# Mutating a minibinder against an acyltransferase

Target acyltransferase: MIRDYLEDKPLIDESVFVAKSADVIGNVKIGKDSSIWYNAVVRGDEGPITIGENTNIQDCSIVHGDTETIIGNNVTVGHRSIVHGCKISDNVLIGMGSIILDNAEIGEYTLIGAGTLITSNKKFPPGVLIMGSPGKVVRELTEEDKKYIDESYEWYLEAAQNQKY

Starting minibinder: GMSIEEALEETAKAGDQFSGVLLDIADFLMEEKGLTQNEAYDIVIKLEYKYAMLFFTMDIEDLREKMYAQAEKYAEKVLEEKAKQ

Predicted complex (target, then binder):
């Protein structure tokens, strides 16, 4: 369900796929060709939420924050992840079941392994692989890793188009 | 519905277990199989791709067993390729 919260209306580009079972509420902006998958919740009832272009918020994921949450372009937010009050730069892959908390910042072309916990106020540079609970840099990304990130959001661009039928 | 606190707790428990197995395997590959850091984490990424959908539904010890077995297969291939050089 897409609905207002008080005077805040979601601003969703007409190209965006929003699954019937997803909830997008309040102060939310979603850019071109992004997609919000089944049972995902994007709730801008406290802090504003900005989601860029070509970004997918996968099934059962939660995007919320007491302050601003920013998710860039070409981002994959894997199944059942929590993105709360933080900044995710462009071309990030957030592995399923990950949790990213308030005031964390994730640099461009970063791969977050499945089940990773990034605690509040952590700042990570671009181009790294992060794993663990709590998350830590385990190595720099290779060109193959960056290709894997790009293939992920590109696959979801096609998958979202197929949902519109 | 699930509260934010409930979602965080459930996700953190499952994620901590799976992420822990991945890091344990990386250490195993480096310490017991003599792989470099890059080689070990390349395998860990493949394991993640293959098994991440299961960590909410499988018993963690069964999943660990499967993941270690698969890690050894990938390591064997890496070591065979290095021996050809």
């Amino acid at each position: 369900m897409i609905r207002d919260y008080l005077e805040d209306k979601p601003l969703i580009d007409e190209s965006v796929f929003v699954a019937k079972s997803a909830d997008v509420i309040g102060n939310v902006k979603i850019g071109k060709d992004s997609s919000i998958w089944y049972n995902a919740v994007v709730r801008g009832d406290e802090g504003p939420i900005t989601i860029g272009e070509n970004t997918n918020i996968q099934d059962c994921s939660i995007v919320h924050g007491d302050t601003e949450t920013i998710i860039g372009n070409n981002v994959t937010v894997g199944h059942r992840s929590i993105v709360h009050g933080c900044k995710i730069s462009d071309n990030v892959l957030i592995g399923m079941g990950s949790i990213i908390l308030d005031n964390a910042e994730i640099g461009e072309y970063t791969l977050i392994g499945a089940g990773t916990l990034i605690t509040s106020n952590k700042k990570f540079p671009p181009g790294v692989l992060i794993m663990g609970s709590p998350g830590k840099v385990v190595r720099e990304l290779t060109e193959e890793d960056k290709k894997y990130i790009d293939e992920s959001y590109e696959w979801y661009l096609e998958a979202a188009q197929n949902q519109k039928y | 519905g699930m509260s934010i606190e409930e979602a965080l707790e459930e996700t953190a428990k499952a994620g901590d277990q799976f992420s822990g197995v991945l890091l344990d395997i990386a250490d195993f590959l480096m310490e017991e199989k003599g792989l470099t850091q890059n080689e070990a984490y390349d395998i860990v990424i493949k394991l993640e791709y293959k098994y991440a959908m299961l960590f909410f539904t499988m018993d963690i010890e069964d999943l660990r067993e499967k993941m270690y077995a698969q890690a050894e297969k990938y390591a064997e291939k890496v070591l065979e390729e290095k021996a050809k050089q």

All structures and changes in binding described here come from computation, not from measurement.

## Threonine 11 to tyrosine

Problem: Thr11, in the binder's first helix, rests against the target's Gly97 and Ile99. What does tyrosine do here?

Solution: Predicted affinity decreases, so the starting design stays. The mutant cannot be placed reliably on the target, but the ring may be too bulky for this spot.

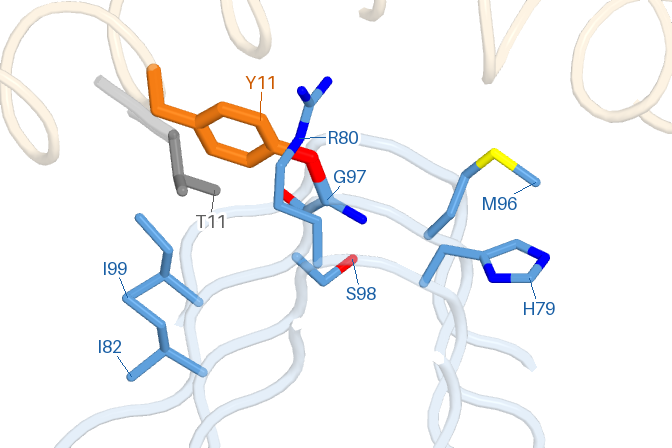
Threonine 11 (gray) to tyrosine (orange), with target residues including Gly97 and Ile99 in blue. In every panel, a dashed line is a polar contact in that particular model; a bond that most other predictions lack is treated as absent in the text.

## Leucine 8 to isoleucine

Problem: Leu8, in the same helix, touches the target's Ile82 and Ile99. Does switching to its isomer matter?

Solution: The modelled interaction gets stronger, making this the best design so far. Ile8 keeps the same partners, while binder Phe55 eases away from target Met96. The contacts do not explain the gain, though isoleucine's shape may suit this hydrophobic patch better.

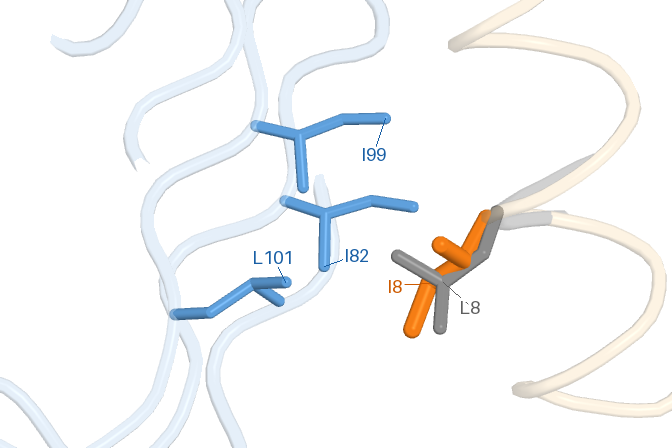
Leucine 8 to isoleucine, beside target Ile82, Ile99 and Leu101.

## Aspartate 16 to proline

Problem: Asp16, in the binder's first helix, hydrogen-bonds to the target's Ser133. How does proline compare?

Solution: The mutation is computed to be unfavorable and is dropped. Pro16 touches Ser133 without the hydrogen bond, and binder Ile8 loses target Ile99. Lacking a backbone amide hydrogen, proline probably disturbs the helix.

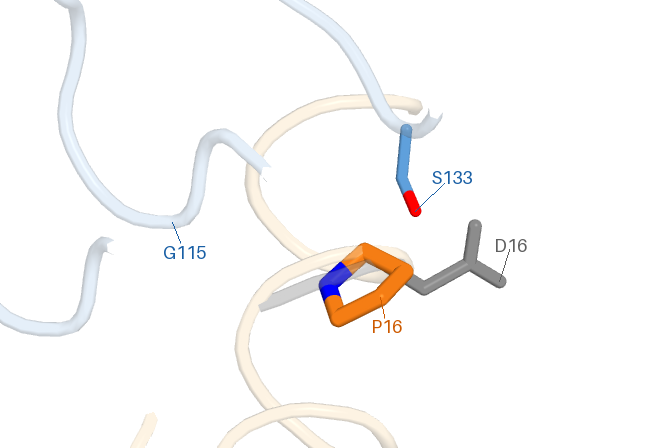
Aspartate 16 to proline, near target Gly115 and Ser133.

## Asparagine 38 to tyrosine and tyrosine 41 to phenylalanine

Problem: In the binder's second helix, Asn38 grazes target Arg139, while Tyr41 lies against target Leu129, Met131, Val138 and Arg139. What if both change?

Solution: The predicted loss is large, and neither mutation is kept. No dependable structure emerges to show whether the added ring or the missing hydroxyl matters more.

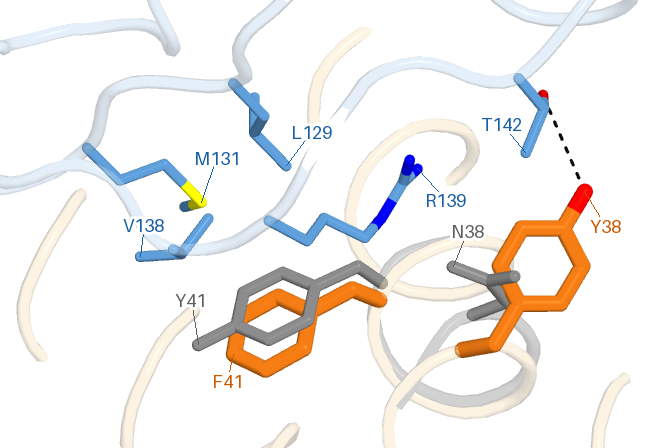
Asparagine 38 to tyrosine and tyrosine 41 to phenylalanine, with target Leu129, Met131, Val138 and Arg139.

## Glutamine 37 to aspartate and alanine 52 to leucine

Problem: Also in the second helix, Gln37 hydrogen-bonds to the backbone of target Val138 and touches Arg139, while binder Ala52 meets target Met96. How does this pair of mutations fare?

Solution: It is predicted to destabilize the complex greatly and is discarded. The new contacts are uncertain. Aspartate may fail to replace glutamine's hydrogen bond, or leucine may crowd Met96.

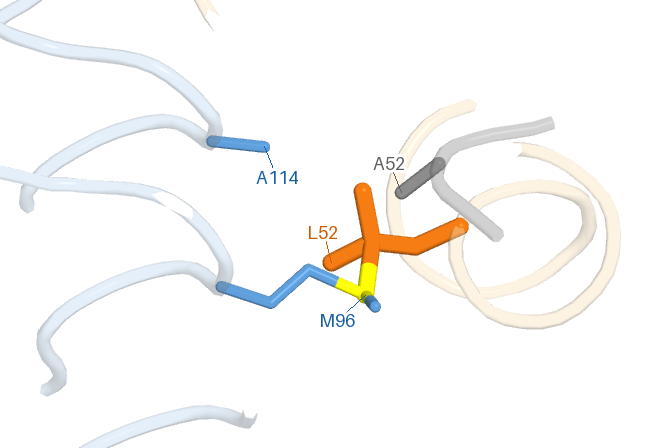
Alanine 52 to leucine, beside target Met96 and Ala114.

## Threonine 11 to isoleucine and glutamine 37 to glutamate

Problem: Binder Thr11 sits against target Gly97 and Ile99, and binder Gln37 bonds to the backbone of target Val138. What do similarly shaped replacements do?

Solution: The modelled interaction gets weaker, so both original residues stay. No reliable placement is found. Each mutation removes a hydrogen-bond donor, and either could be responsible.

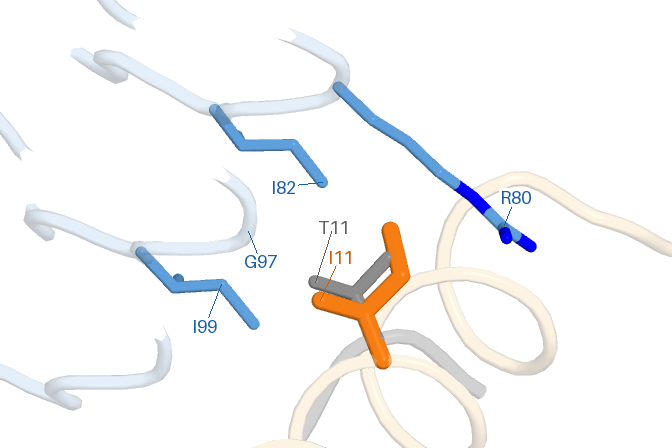
Threonine 11 to isoleucine, among target Arg80, Ile82, Gly97 and Ile99.

## Aspartate 16 to histidine and glutamate 48 to isoleucine

Problem: Binder Asp16 bonds to target Ser133. Glu48, in the binder's second helix, contacts target Gly113 and Ala114, hydrogen-bonding to the latter's backbone. What follows from replacing both acids?

Solution: Predicted affinity falls, and the mutant is set aside. Its geometry is uncertain. Isoleucine's side chain cannot bond to the target backbone, a plausible cost, but histidine may contribute too.

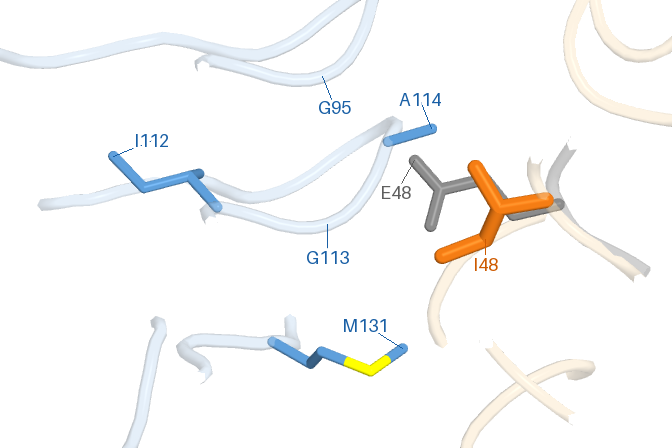
Glutamate 48 to isoleucine, near target Gly113 and Ala114.

## Isoleucine 4 to methionine and phenylalanine 56 to tyrosine

Problem: Ile4, in the binder's first helix, touches target Ile62 and His84. Phe56, in a binder loop, leans on target Arg80. Do these conservative mutations make a difference?

Solution: Together they bring a predicted loss and are not kept. Met4 retains Ile62 but loses His84, and Tyr56 still meets Arg80. Methionine's flexibility or tyrosine's hydroxyl could carry the cost.

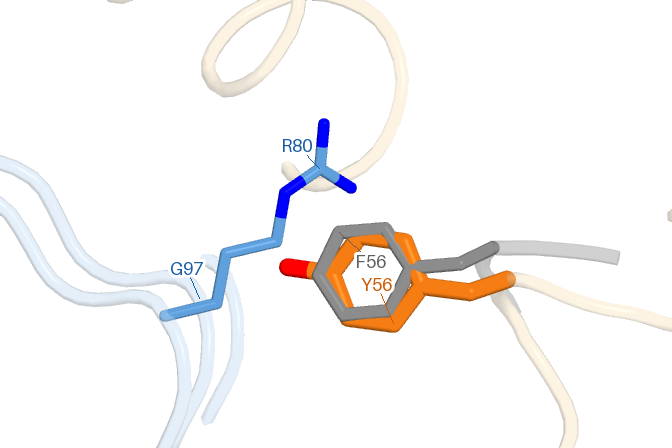
Phenylalanine 56 to tyrosine, with target Arg80 and Gly97.

## Phenylalanine 55 to methionine

Problem: Phe55, in the binder's second helix, only brushes the target's Met96, Gly97, Ala114 and Gly115. What happens with methionine?

Solution: Predicted affinity increases sharply, and Met55 joins Ile8 in the best design so far. It nestles against target Met96, Ala114 and Gly115. A flexible chain probably follows this surface more closely than a rigid ring can.

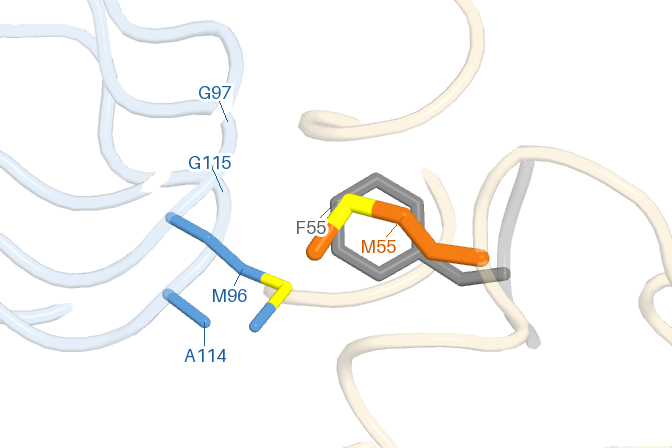
Phenylalanine 55 to methionine, among target Met96, Gly97, Ala114 and Gly115.

## Threonine 11 to glutamate

Problem: Binder Thr11 still contacts target Gly97 and Ile99, with Arg80 nearby. How does a negative charge fare here?

Solution: The modelled interaction gets much weaker, so threonine stays. Glu11 hardly reaches Arg80, binder Ile4 loses target Ile62 and His84, and binder Ile8 loses target Ile82. A long, charged side chain may push this end of the helix out of position.

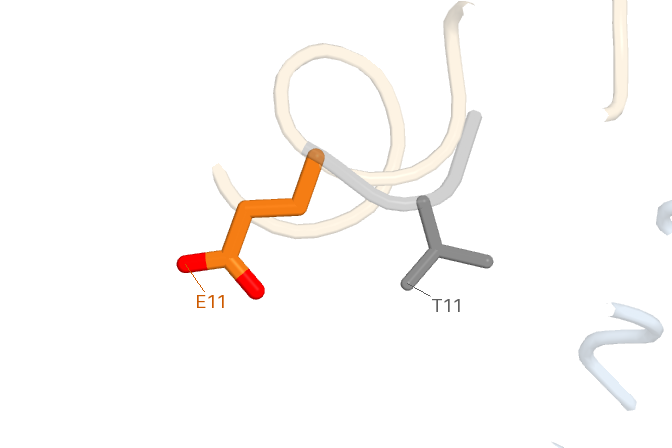
Threonine 11 to glutamate, with the earlier binder overlaid on the new pose and no target residue near enough to draw.

## Aspartate 16 to alanine and alanine 52 to glycine

Problem: Binder Asp16 bonds to target Ser133, and binder Ala52 touches target Met96. What does trimming both do?

Solution: Predicted affinity is about unchanged, and the mutant is not adopted. Ala16 skims target Gly115 and Ser133, and Gly52 grazes Met96. Binder Leu22 and Met53 pick up target Met131 and His79, respectively, while binder Ile8 and Leu23 lose target Ile99 and Gly132. These shifts may cancel out.

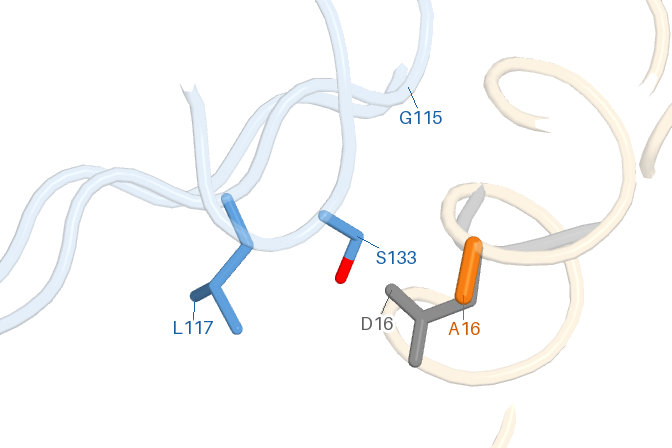
Aspartate 16 to alanine, near target Gly115, Leu117 and Ser133.

## Isoleucine 4 to leucine

Problem: Binder Ile4 rests on target Ile62 and His84. Does moving its branch point matter?

Solution: The mutation is computed to be roughly neutral, so Ile4 remains. Leu4 holds Ile62 but not His84, and binder Ile8 and Leu23 again lose target Ile99 and Gly132. The lost contacts seem to contribute little.

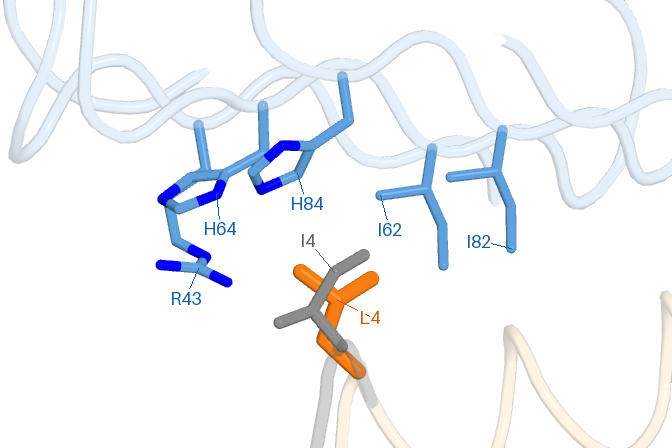
Isoleucine 4 to leucine, beside target Ile62, Ile82 and His84.

## Alanine 7 to phenylalanine and aspartate 16 to alanine

Problem: In the binder's first helix, Ala7 scarcely reaches target Ile62 and Ile82, while Asp16 bonds to target Ser133. What if one grows and the other shrinks?

Solution: The pair is predicted to stabilize the complex, and both enter the best design so far. Phe7 lies against target Ile62 and Arg80, Ala16 skims target Gly115 and Ser133, and binder Thr11 gains a hydrogen bond to Arg80. Binder Ile4, Ile8 and Leu23 lose target His84, Ile99 and Gly132, respectively. The ring's packing may help, but neither mutation is tested alone.

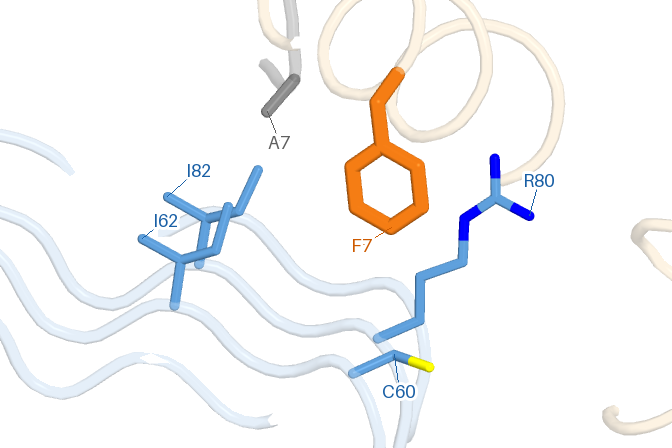
Alanine 7 to phenylalanine, among target Cys60, Ile62, Arg80 and Ile82.

## Threonine 11 to asparagine

Problem: Binder Thr11 now bonds to target Arg80 and touches Gly97. How does another small polar residue compare?

Solution: Predicted affinity decreases, and threonine is retained. Asn11 keeps the bond but loses Gly97, which binder Phe56 now touches, and binder Tyr49 loses target Tyr148. Threonine's compact shape seems to matter beyond its hydrogen bonding.

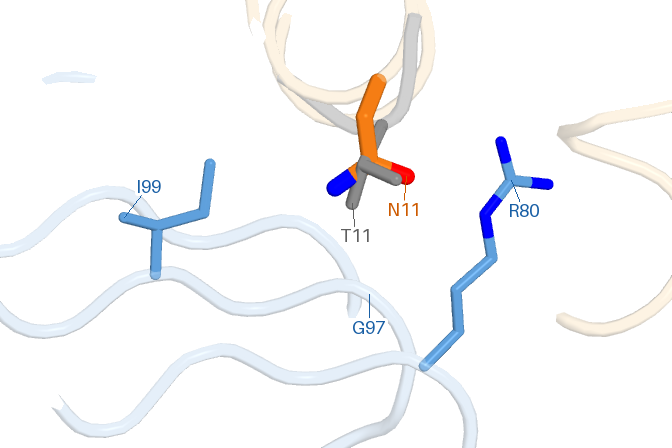
Threonine 11 to asparagine, with target Arg80, Gly97 and Ile99.

## Tyrosine 49 to tryptophan

Problem: Tyr49, in the binder's second helix, lies against target Tyr148. What does a larger ring system do?

Solution: The modelled interaction stays about the same, so tyrosine is kept. Trp49 also meets Tyr148, and its extra surface apparently adds little.

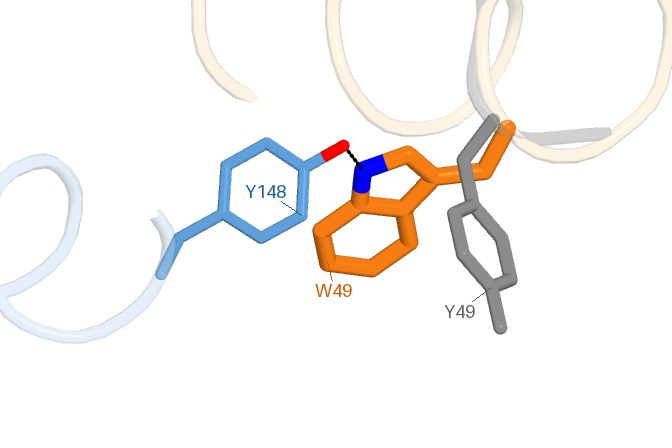
Tyrosine 49 to tryptophan, beside target Tyr148.

## What the target wants from a binder

The best design overall combines alanine 7 to phenylalanine, leucine 8 to isoleucine, aspartate 16 to alanine and phenylalanine 55 to methionine, for a large predicted gain over the start.

Its sequence: GMSIEEFIEETAKAGAQFSGVLLDIADFLMEEKGLTQNEAYDIVIKLEYKYAMLMFTMDIEDLREKMYAQAEKYAEKVLEEKAKQ

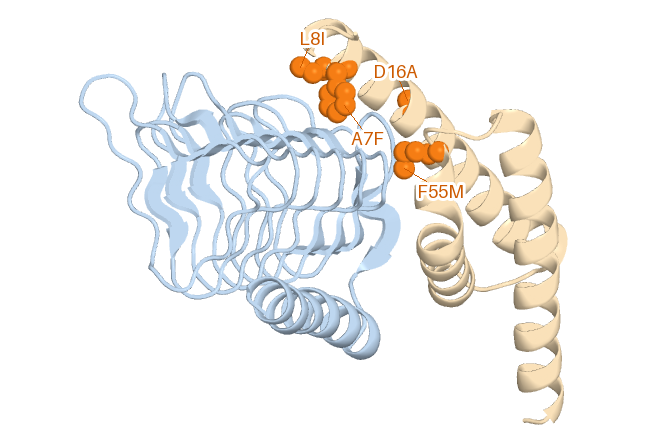
The whole final complex, with the target pale blue, the binder pale orange and the mutated side chains as orange spheres.

The predictions favor hydrophobic side chains of the proper shape: flexible methionine at binder position 55 against target Met96 and Ala114, and isoleucine at 8 against target Ile82. Phenylalanine at 7, facing target Ile62 and Arg80, is favored together with alanine at 16. At position 11, compact threonine is preferred to tyrosine, glutamate and asparagine.

They also favor keeping binder Gln37 and Glu48, which hydrogen-bond to the target backbone, and Tyr41, which covers the patch around target Leu129 and Met131, though this evidence comes only from double mutants. Binder positions 4 and 49 tolerate leucine and tryptophan, respectively. The clearest things to avoid, by these predictions, are bulk or negative charge at position 11 and a helix-disrupting proline at 16.